# Substitutions in a nanobody designed against a Treponema nucleotidyltransferase domain

The target is a nucleotidyltransferase domain-containing protein from an unclassified Treponema, and the sequence used may be only one domain of it. The binder is a nanobody of 122 residues.

Target sequence: MDTPSLDPVIATLLAELRASLGPAIREVWLFGSRARGDAQDGSDYDLLVVANGEVSDLKRKVQDAEWACMELHNALVSSIVYTEAQWDERKQTPFGWNIQREGKLVA

Starting nanobody: QVQLQESGGGLVQAGGSLRLSCAASGTLFSDNIMGWYRQAPGKERELVASIDVDGNPNYADSVKGRFTISRDNAKNTVYLQMNSLKPEDTAVYYCAVFEPLNGNPYDFNDYWGQGTQVTVSS

Modelled complex:
């Protein structure tokens, strides 16, 4: 069976997010050049994290996960954080279209 | 402070064509996306087509090959050429403009027109 391997950076990010947010996580999307397959060395990882909770708390926990990726992999993760209600609203925008069409749901 | 005005709607027979226009008044940031939405009675508003400042378009699957979006940056105007119209295309069509904030394309201002009715008779 040929299942695409998870990128070590994504694996670290997801492990950190699960540890800090647990069942509050709803969806995690990779988008941008790494989702399209046209990333160059040193390209950022563009992530959307959809989770339940208070937005400032969610952003802080996601930032901690981003720092873990920098520390362990020397990788820059740039995350957008939405609540589930915010993501539902944003799905019907050009930006939401790009994530849904070019992105990969990684959690 | 940005205002959008749609025009070009009307009644057309199935198989016909219409061209919608939407002019934006006021000042837009140079990096914006213009788009067309539609809302049929009893349905949610849906994105039909979008176009960035470089002219790169995207389309809903239901209109690909029949509709063409374009823009004139000098006039801040977006157009929707609608060909091979079907009764299913009957809706109020809304123009929208999206401006990124602080260089972040996922945090943006959005502006909306009041809509123009398109009715396609069978």
């Amino acid at each position: 069976m040929d299942t695409p391997s998870l990128d070590p950076v994504i694996a670290t990010l997801l492990a950190e997010l699960r540890a800090s947010l647990g069942p509050a996580i709803r969806e995690v999307w990779l988008f941008g050049s790494r989702a399209r397959g046209d990333a160059q060395d040193g390209s950022d990882y563009d992530l959307l994290v959809v989770a339940n909770g208070e937005v400032s708390d969610l952003k802080r926990k996601v930032q901690d996960a981003e720092w873990a990726c920098m520390e362990l992999h020397n990788a820059l993760v740039s995350s957008i954080v939405y609540t589930e209600a915010q993501w539902d609203e944003r799905k019907q925008t050009p930006f939401g279209w790009n994530i849904q069409r070019e992105g990969k749901l990684v959690a | 402070q940005v205002q959008l005005q749609e025009s070009g709607g009307g009644l057309v027979q199935a198989g016909g064509s219409l061209r919608l226009s939407c002019a934006a008044s006021g000042t837009l940031f140079s990096d914006n996306i213009m788009g067309w939405y539609r809302q049929a009675p009893g349905k949610e508003r849906e994105l039909v087509a979008s176009i960035d400042v470089d002219g790169n378009p995207n389309y809903a699957d239901s209109v690909k090959g029949r509709f063409t979006i374009s823009r004139d940056n000098a006039k801040n105007t977006v157009y929707l050429q609608m060909n091979s119209l079907k009764p299913e295309d009957t809706a109020v069509y809304y123009c929208a403009v999206f401006e990124p904030l602080n260089g972040n394309p996922y945090d943006f201002n959005d502006y909306w027109g009041q809509g123009t009715q398109v009715t396609v008779s069978s």

The site combines a helical stretch of the target (R90, P94, F95, W97 and R101) with loop residues F31, Q92 and T93 and strand residues I80 and Y82. The nanobody meets it with all three CDR loops and part of its framework. Residues are numbered sequentially along each chain, without an antibody numbering scheme.

All structures and binding outcomes here are computed predictions, not measurements. Each variant is made from the best design so far and compared with it.

## Y59I/P105K/Y106F

Q: The nanobody's Y59, in CDR2, makes a backbone hydrogen bond to target R101. In CDR3, P105 grazes target F95, while Y106 rests against F31, I80 and F95 and bonds to Y82 through its backbone. What does Y59I/P105K/Y106F do?

A: The variant is predicted to bind more weakly, and the starting design stays. No reliable pose emerges, so new contacts cannot be read. A charged lysine beside the target's F95 may be unwelcome, but any of the substitutions could be responsible.

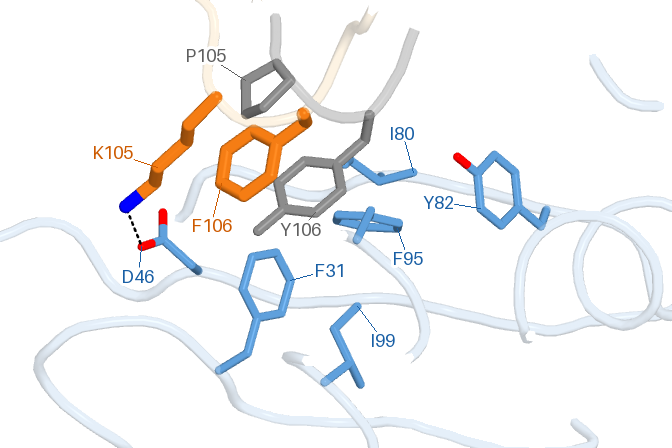
Y106F and P105K near target F31, I80, Y82 and F95, with old side chains in gray, new ones in orange and target residues in blue. In every panel, a dashed line is a polar contact in that particular model; the text counts only contacts that most of the models share.

## P100M/Y106E

Q: P100, in the binder's CDR3, has no lasting contact with the target, whereas Y106 lies against target F31, I80 and F95. How does P100M/Y106E fare?

A: Predicted affinity falls, and the placement of the nanobody becomes uncertain. Glutamate probably suits these nonpolar neighbors poorly, and losing a proline could also loosen the loop.

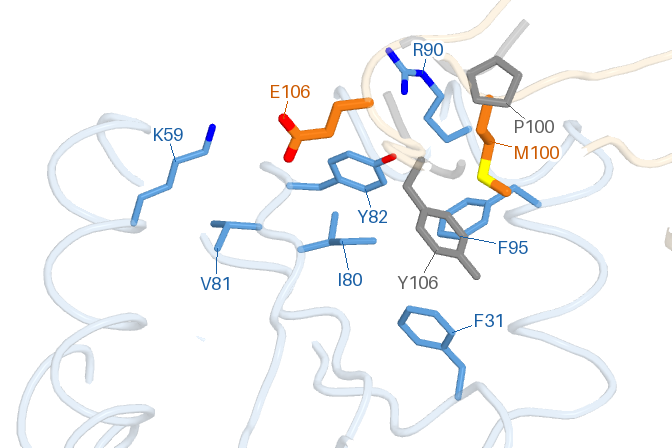
Y106E and P100M, with target F31, I80, Y82 and F95.

## S50F/F98I/Y106S

Q: The binder's S50 (CDR2) touches target P94, its F98 (CDR3) covers T93 and P94, and its Y106 meets F31, I80 and F95. What follows from S50F/F98I/Y106S?

A: Weaker binding is predicted, with no dependable model of the complex. Phenylalanine may crowd the target's P94, and isoleucine may cover it less well than a flat ring, but the effects cannot be separated.

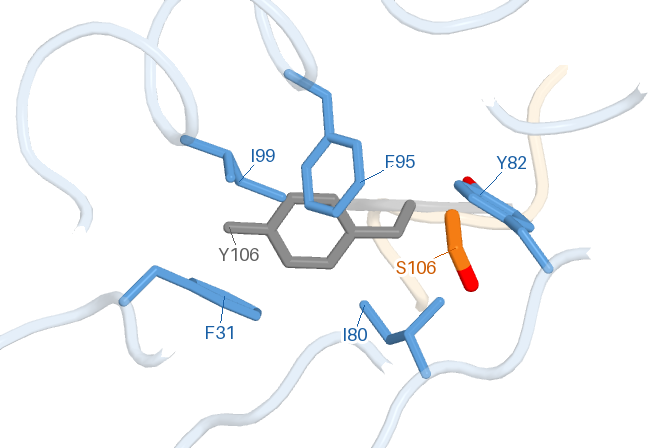
Y106S beside target F31, I80, Y82 and F95.

## S50T/Y106V

Q: S50T/Y106V puts β-branched residues where the binder's serine touches target P94 and its tyrosine touches F31, I80 and F95. What is the effect?

A: This variant is also predicted to bind more weakly, and its pose is unresolved. Branching close to the backbone might fit badly at either position.

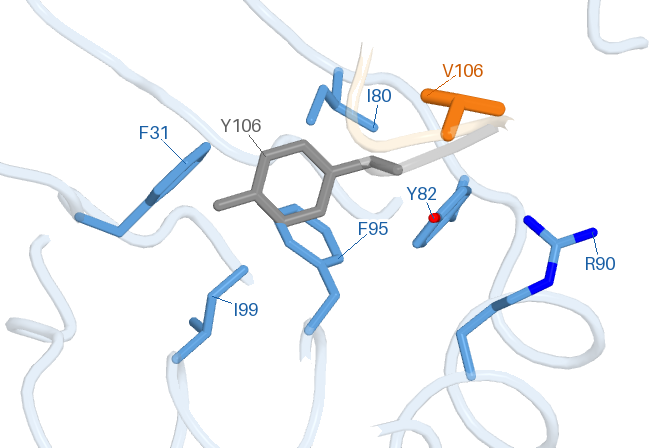
Y106V with target F31, I80, Y82 and F95.

## N58S/P100L/F108D

Q: The binder's N58 (CDR2) leans on target W97, P100 makes no stable contact, and F108 (CDR3) sits against target R90, T93 and F95. What happens with N58S/P100L/F108D?

A: Predicted affinity drops, so the starting design remains in place. The complex cannot be modelled with confidence. Aspartate could in principle pair with the target's R90, but it gives up a broad nonpolar surface, one plausible cost among these changes.

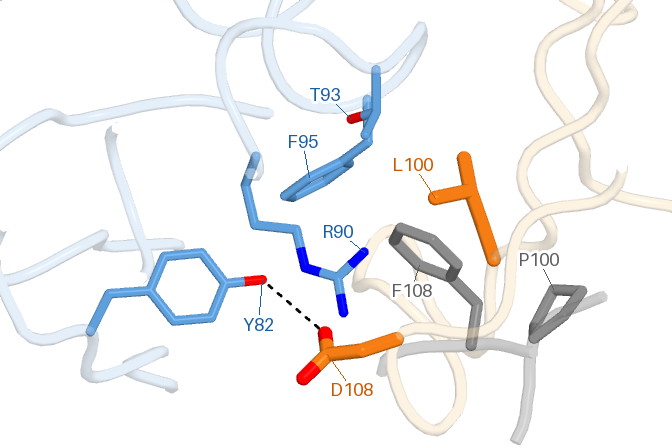
F108D and P100L, with target Y82, R90, T93 and F95.

## D107Y

Q: D107, in the binder's CDR3, holds no consistent contact with the target. What does D107Y change?

A: The variant is predicted to bind more tightly and becomes the best design so far. Y107 rests on target I80, a nonpolar side chain that likely suits a ring better than a carboxylate.

The pose also shifts. The binder's R45 and P105 gain backbone hydrogen bonds to target Q92 and N98, respectively, and Y106 reaches G32. Meanwhile its L47 and S50 leave target P94, and N58 leaves W97.

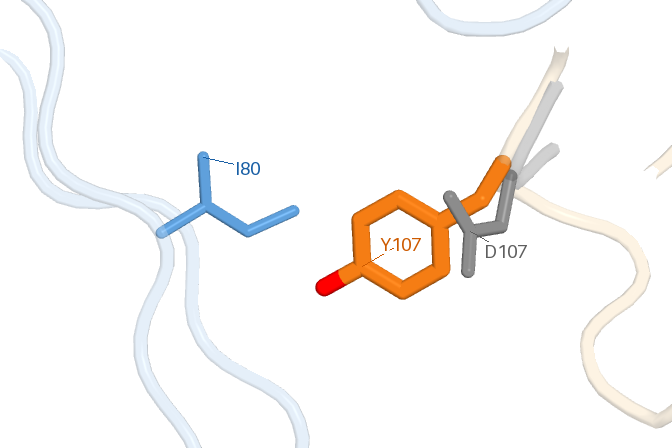
D107Y beside target I80.

## S50I/P105N

Q: The binder's S50 now only brushes target W97, and P105 has its backbone bond to target N98. How does S50I/P105N compare?

A: Binding is predicted to weaken, and no trustworthy pose is found. Proline may help shape CDR3, or isoleucine may be too bulky at position 50.

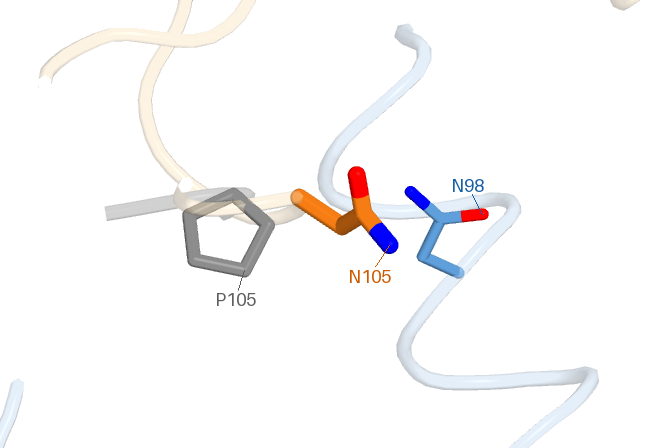
P105N next to target N98.

## I33V

Q: I33, in the binder's CDR1, touches target P94 and W97. What does I33V, which removes one carbon, do?

A: Predicted affinity is about the same, and the substitution is not kept. Valine reaches both target residues, so the extra carbon appears to add little.

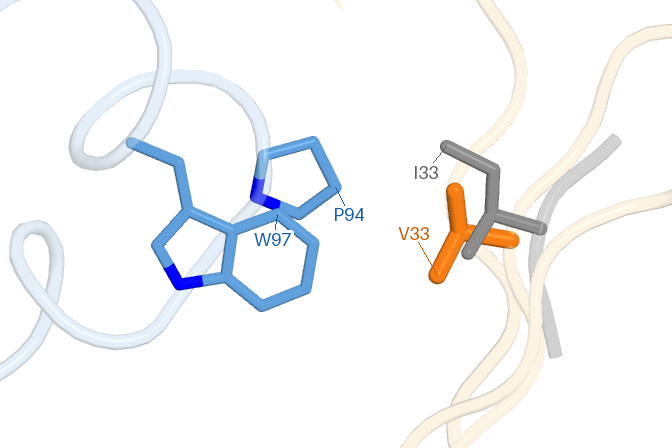
I33V with target P94 and W97.

## Y106R/F108L

Q: The binder's Y106 now nestles among target F31, G32, F95, N98 and I99 and hydrogen-bonds to E102. F108 lies against target P94 and F95. What comes of Y106R/F108L?

A: The variant is predicted to bind far more weakly, without a credible pose. Arginine brings charge into a largely nonpolar pocket and leucine offers less surface than phenylalanine, so either could contribute.

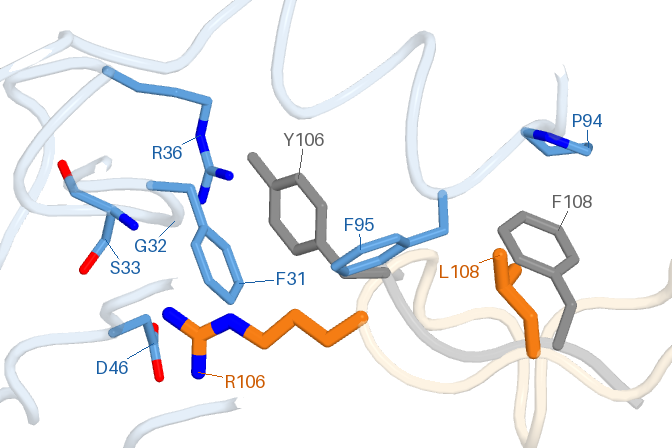
Y106R and F108L, with target F31, G32, P94 and F95.

## Y106I

Q: Y106I alone puts an aliphatic side chain in place of the binder's ring between target F31, F95 and I99, and removes the hydroxyl available to E102. How does it fare?

A: Predicted affinity falls sharply, and the binding mode is left unclear. Being hydrophobic is evidently not enough: a branched side chain may fit this pocket poorly, or restrict the loop's backbone.

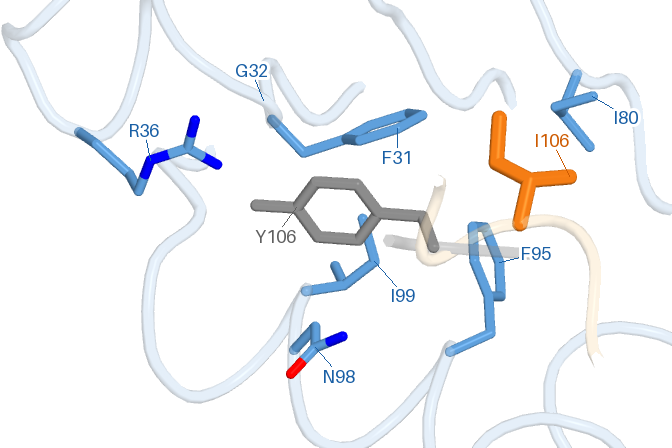
Y106I among target F31, G32, F95, N98 and I99.

## Y106F

Q: Y106F removes only the hydroxyl from the binder's tyrosine, which touches target F31, G32, F95, N98 and I99 and bonds to E102. What is the result?

A: Predicted binding is essentially unchanged, and the best design so far keeps its tyrosine. F106 loses the bond to E102 but holds all the other contacts. In this pose, the ring seems to matter more than the hydrogen bond.

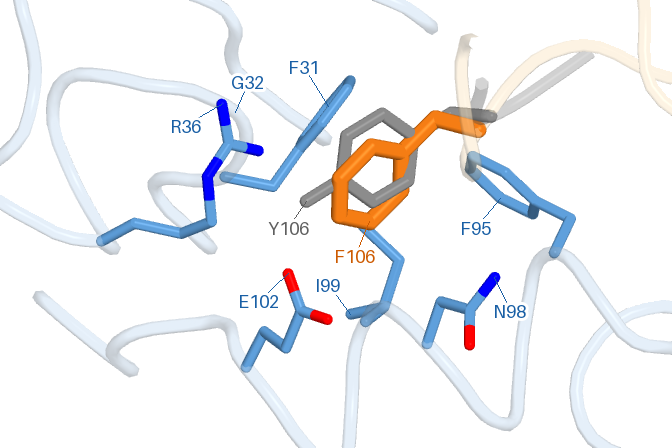
Y106F with target F31, F95, N98, I99 and E102.

## I33V/Y107H/D110G

Q: The binder's I33 touches target P94 and W97, Y107 rests on I80, and D110 (CDR3) forms a salt bridge with R90. What does I33V/Y107H/D110G do?

A: Much weaker binding is predicted, and the model settles on no reliable arrangement. Since I33V alone made little difference, suspicion falls on the other substitutions. Histidine may be too polar for the target's I80, or glycine may make the base of CDR3 too flexible.

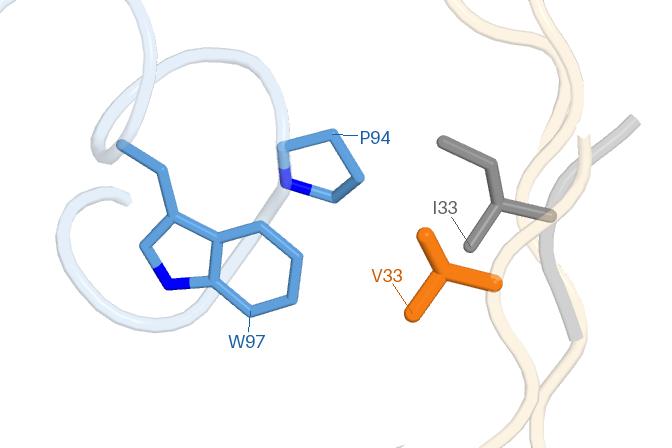
I33V beside target P94 and W97.

## Y106G/D110L

Q: Y106G/D110L removes the binder's ring from the pocket around target F31 and F95, along with the acid that pairs with target R90. What happens?

A: The variant is predicted to bind far more tightly and becomes the best design so far. G106 makes a backbone hydrogen bond to target Y82, as Y106 did at the start, while L110 has no persistent contact.

The pose shifts again. The binder's L47 gains target T93, and S50 and N58 return to P94 and W97. The backbone bonds from R45 to target Q92 and from P105 to N98 disappear, as does F108's contact with P94.

Glycine may let CDR3 settle against the target's strand in a way that larger residues hinder. That would explain why the ring becomes dispensable, but the gain cannot be assigned to either substitution alone.

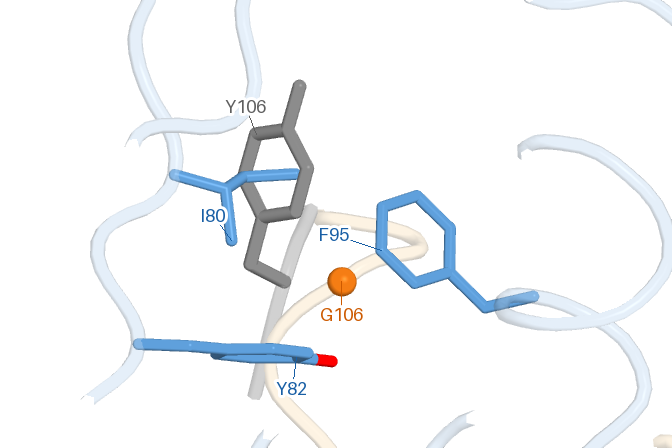
Y106G with target I80, Y82 and F95.

## I33V/P57A/F108W

Q: The binder's I33 now touches target P94, P57 (CDR2) has no regular contact, and F108 meets target R90 and T93. How does I33V/P57A/F108W compare?

A: Predicted affinity rises, and all three substitutions are carried forward. V33 keeps P94, A57 stays clear of the target, and W108 spans R90, T93 and F95. The binder's P105 also gains target F95, although Y37 loses its close fit against Q92 and N58 loses a hydrogen bond to R101. Tryptophan's larger ring is a plausible source of the gain, but it is not tested alone.

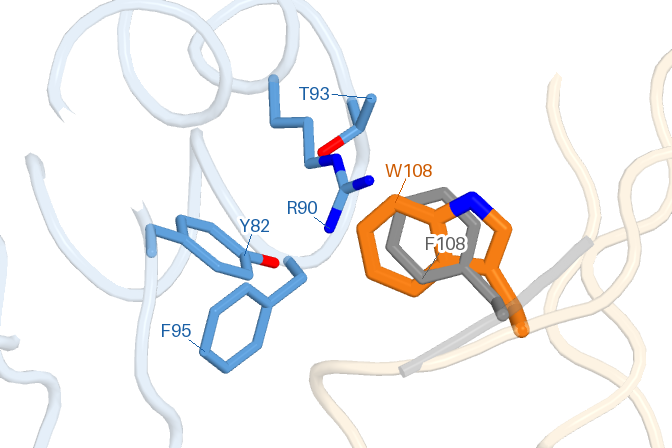
F108W with target Y82, R90, T93 and F95.

## F98K

Q: The binder's F98 covers target T93 and P94. What is the effect of F98K?

A: Predicted affinity drops steeply, leaving no convincing pose. This single substitution suggests that the ring is important, probably because it shields the target's proline with a flat nonpolar face that a flexible, charged lysine cannot supply.

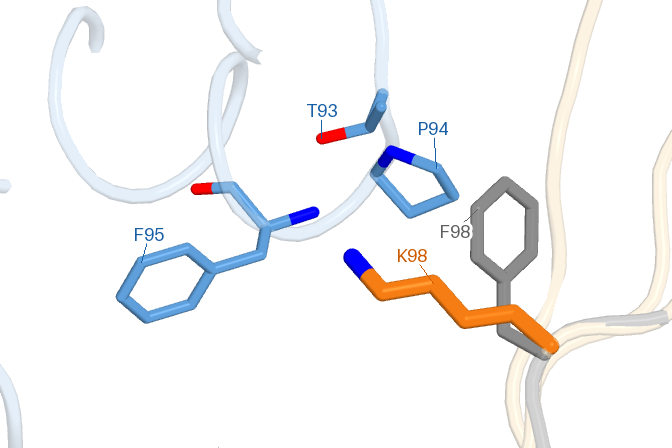
F98K near target T93, P94 and F95.

## S50N/F98I/Y107S

Q: The binder's S50 touches target P94, and F98 touches T93 and P94. Y107 lies along target I80 and Y82 and hydrogen-bonds to the backbone of V81. What follows from S50N/F98I/Y107S?

A: The variant is predicted to bind far more weakly and is set aside. Its pose is uncertain, but removing rings from two parts of the interface is a likely cost, and asparagine may also crowd the target's P94.

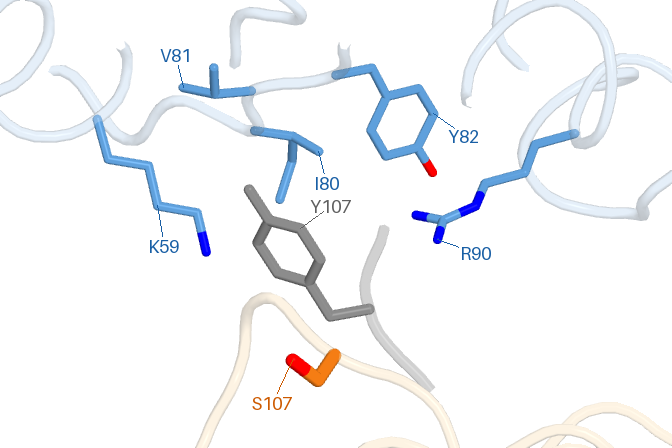
Y107S with target I80, V81 and Y82.

## What the predictions favor

The best design overall carries I33V/P57A/Y106G/D107Y/F108W/D110L. It is predicted to bind far more tightly than the starting nanobody, with a confidently modelled interface.

Final nanobody: QVQLQESGGGLVQAGGSLRLSCAASGTLFSDNVMGWYRQAPGKERELVASIDVDGNANYADSVKGRFTISRDNAKNTVYLQMNSLKPEDTAVYYCAVFEPLNGNPGYWNLYWGQGTQVTVSS

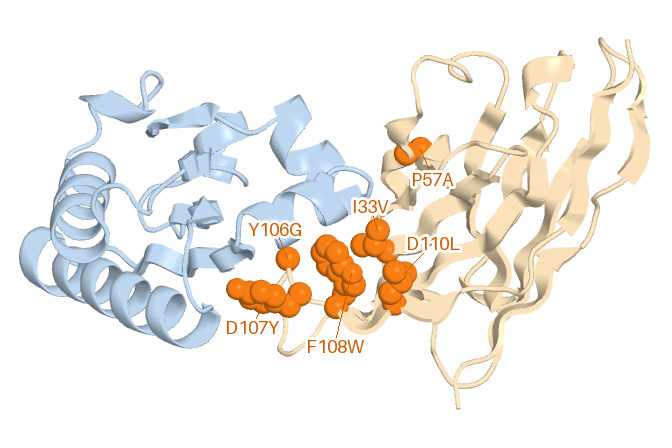
The final complex, with the target in pale blue, the binder in pale orange and side chains that differ from the start as orange spheres.

The predictions favor nonpolar cover for the target's T93, P94 and F95. The binder supplies it with aromatic rings at 98 and 108, proline at 105, leucine at framework position 47 and valine or isoleucine at 33, with a small serine at 50 beside P94. Around this core, the binder's L47, N58 and A60 meet target W97, Y37 and L47 hydrogen-bond to Q92, and the backbone of Y59 bonds to R101.

Along the target's strand from I80 to Y82, the favored arrangement is tyrosine at binder position 107 next to glycine at 106, seen together with leucine at 110. Position 106 depends on the pose: when its side chain occupies the pocket by target F31, tyrosine and phenylalanine serve about equally and isoleucine does not. Neither the hydrogen bond to target E102 nor the salt bridge to R90 appears essential.

The clearest substitutions to avoid are lysine at binder position 98 and isoleucine at 106. Larger residues at 50, replacements for P105 and smaller residues at 107 or 108 also accompany weaker predicted binding, although the evidence for these comes from variants with several substitutions.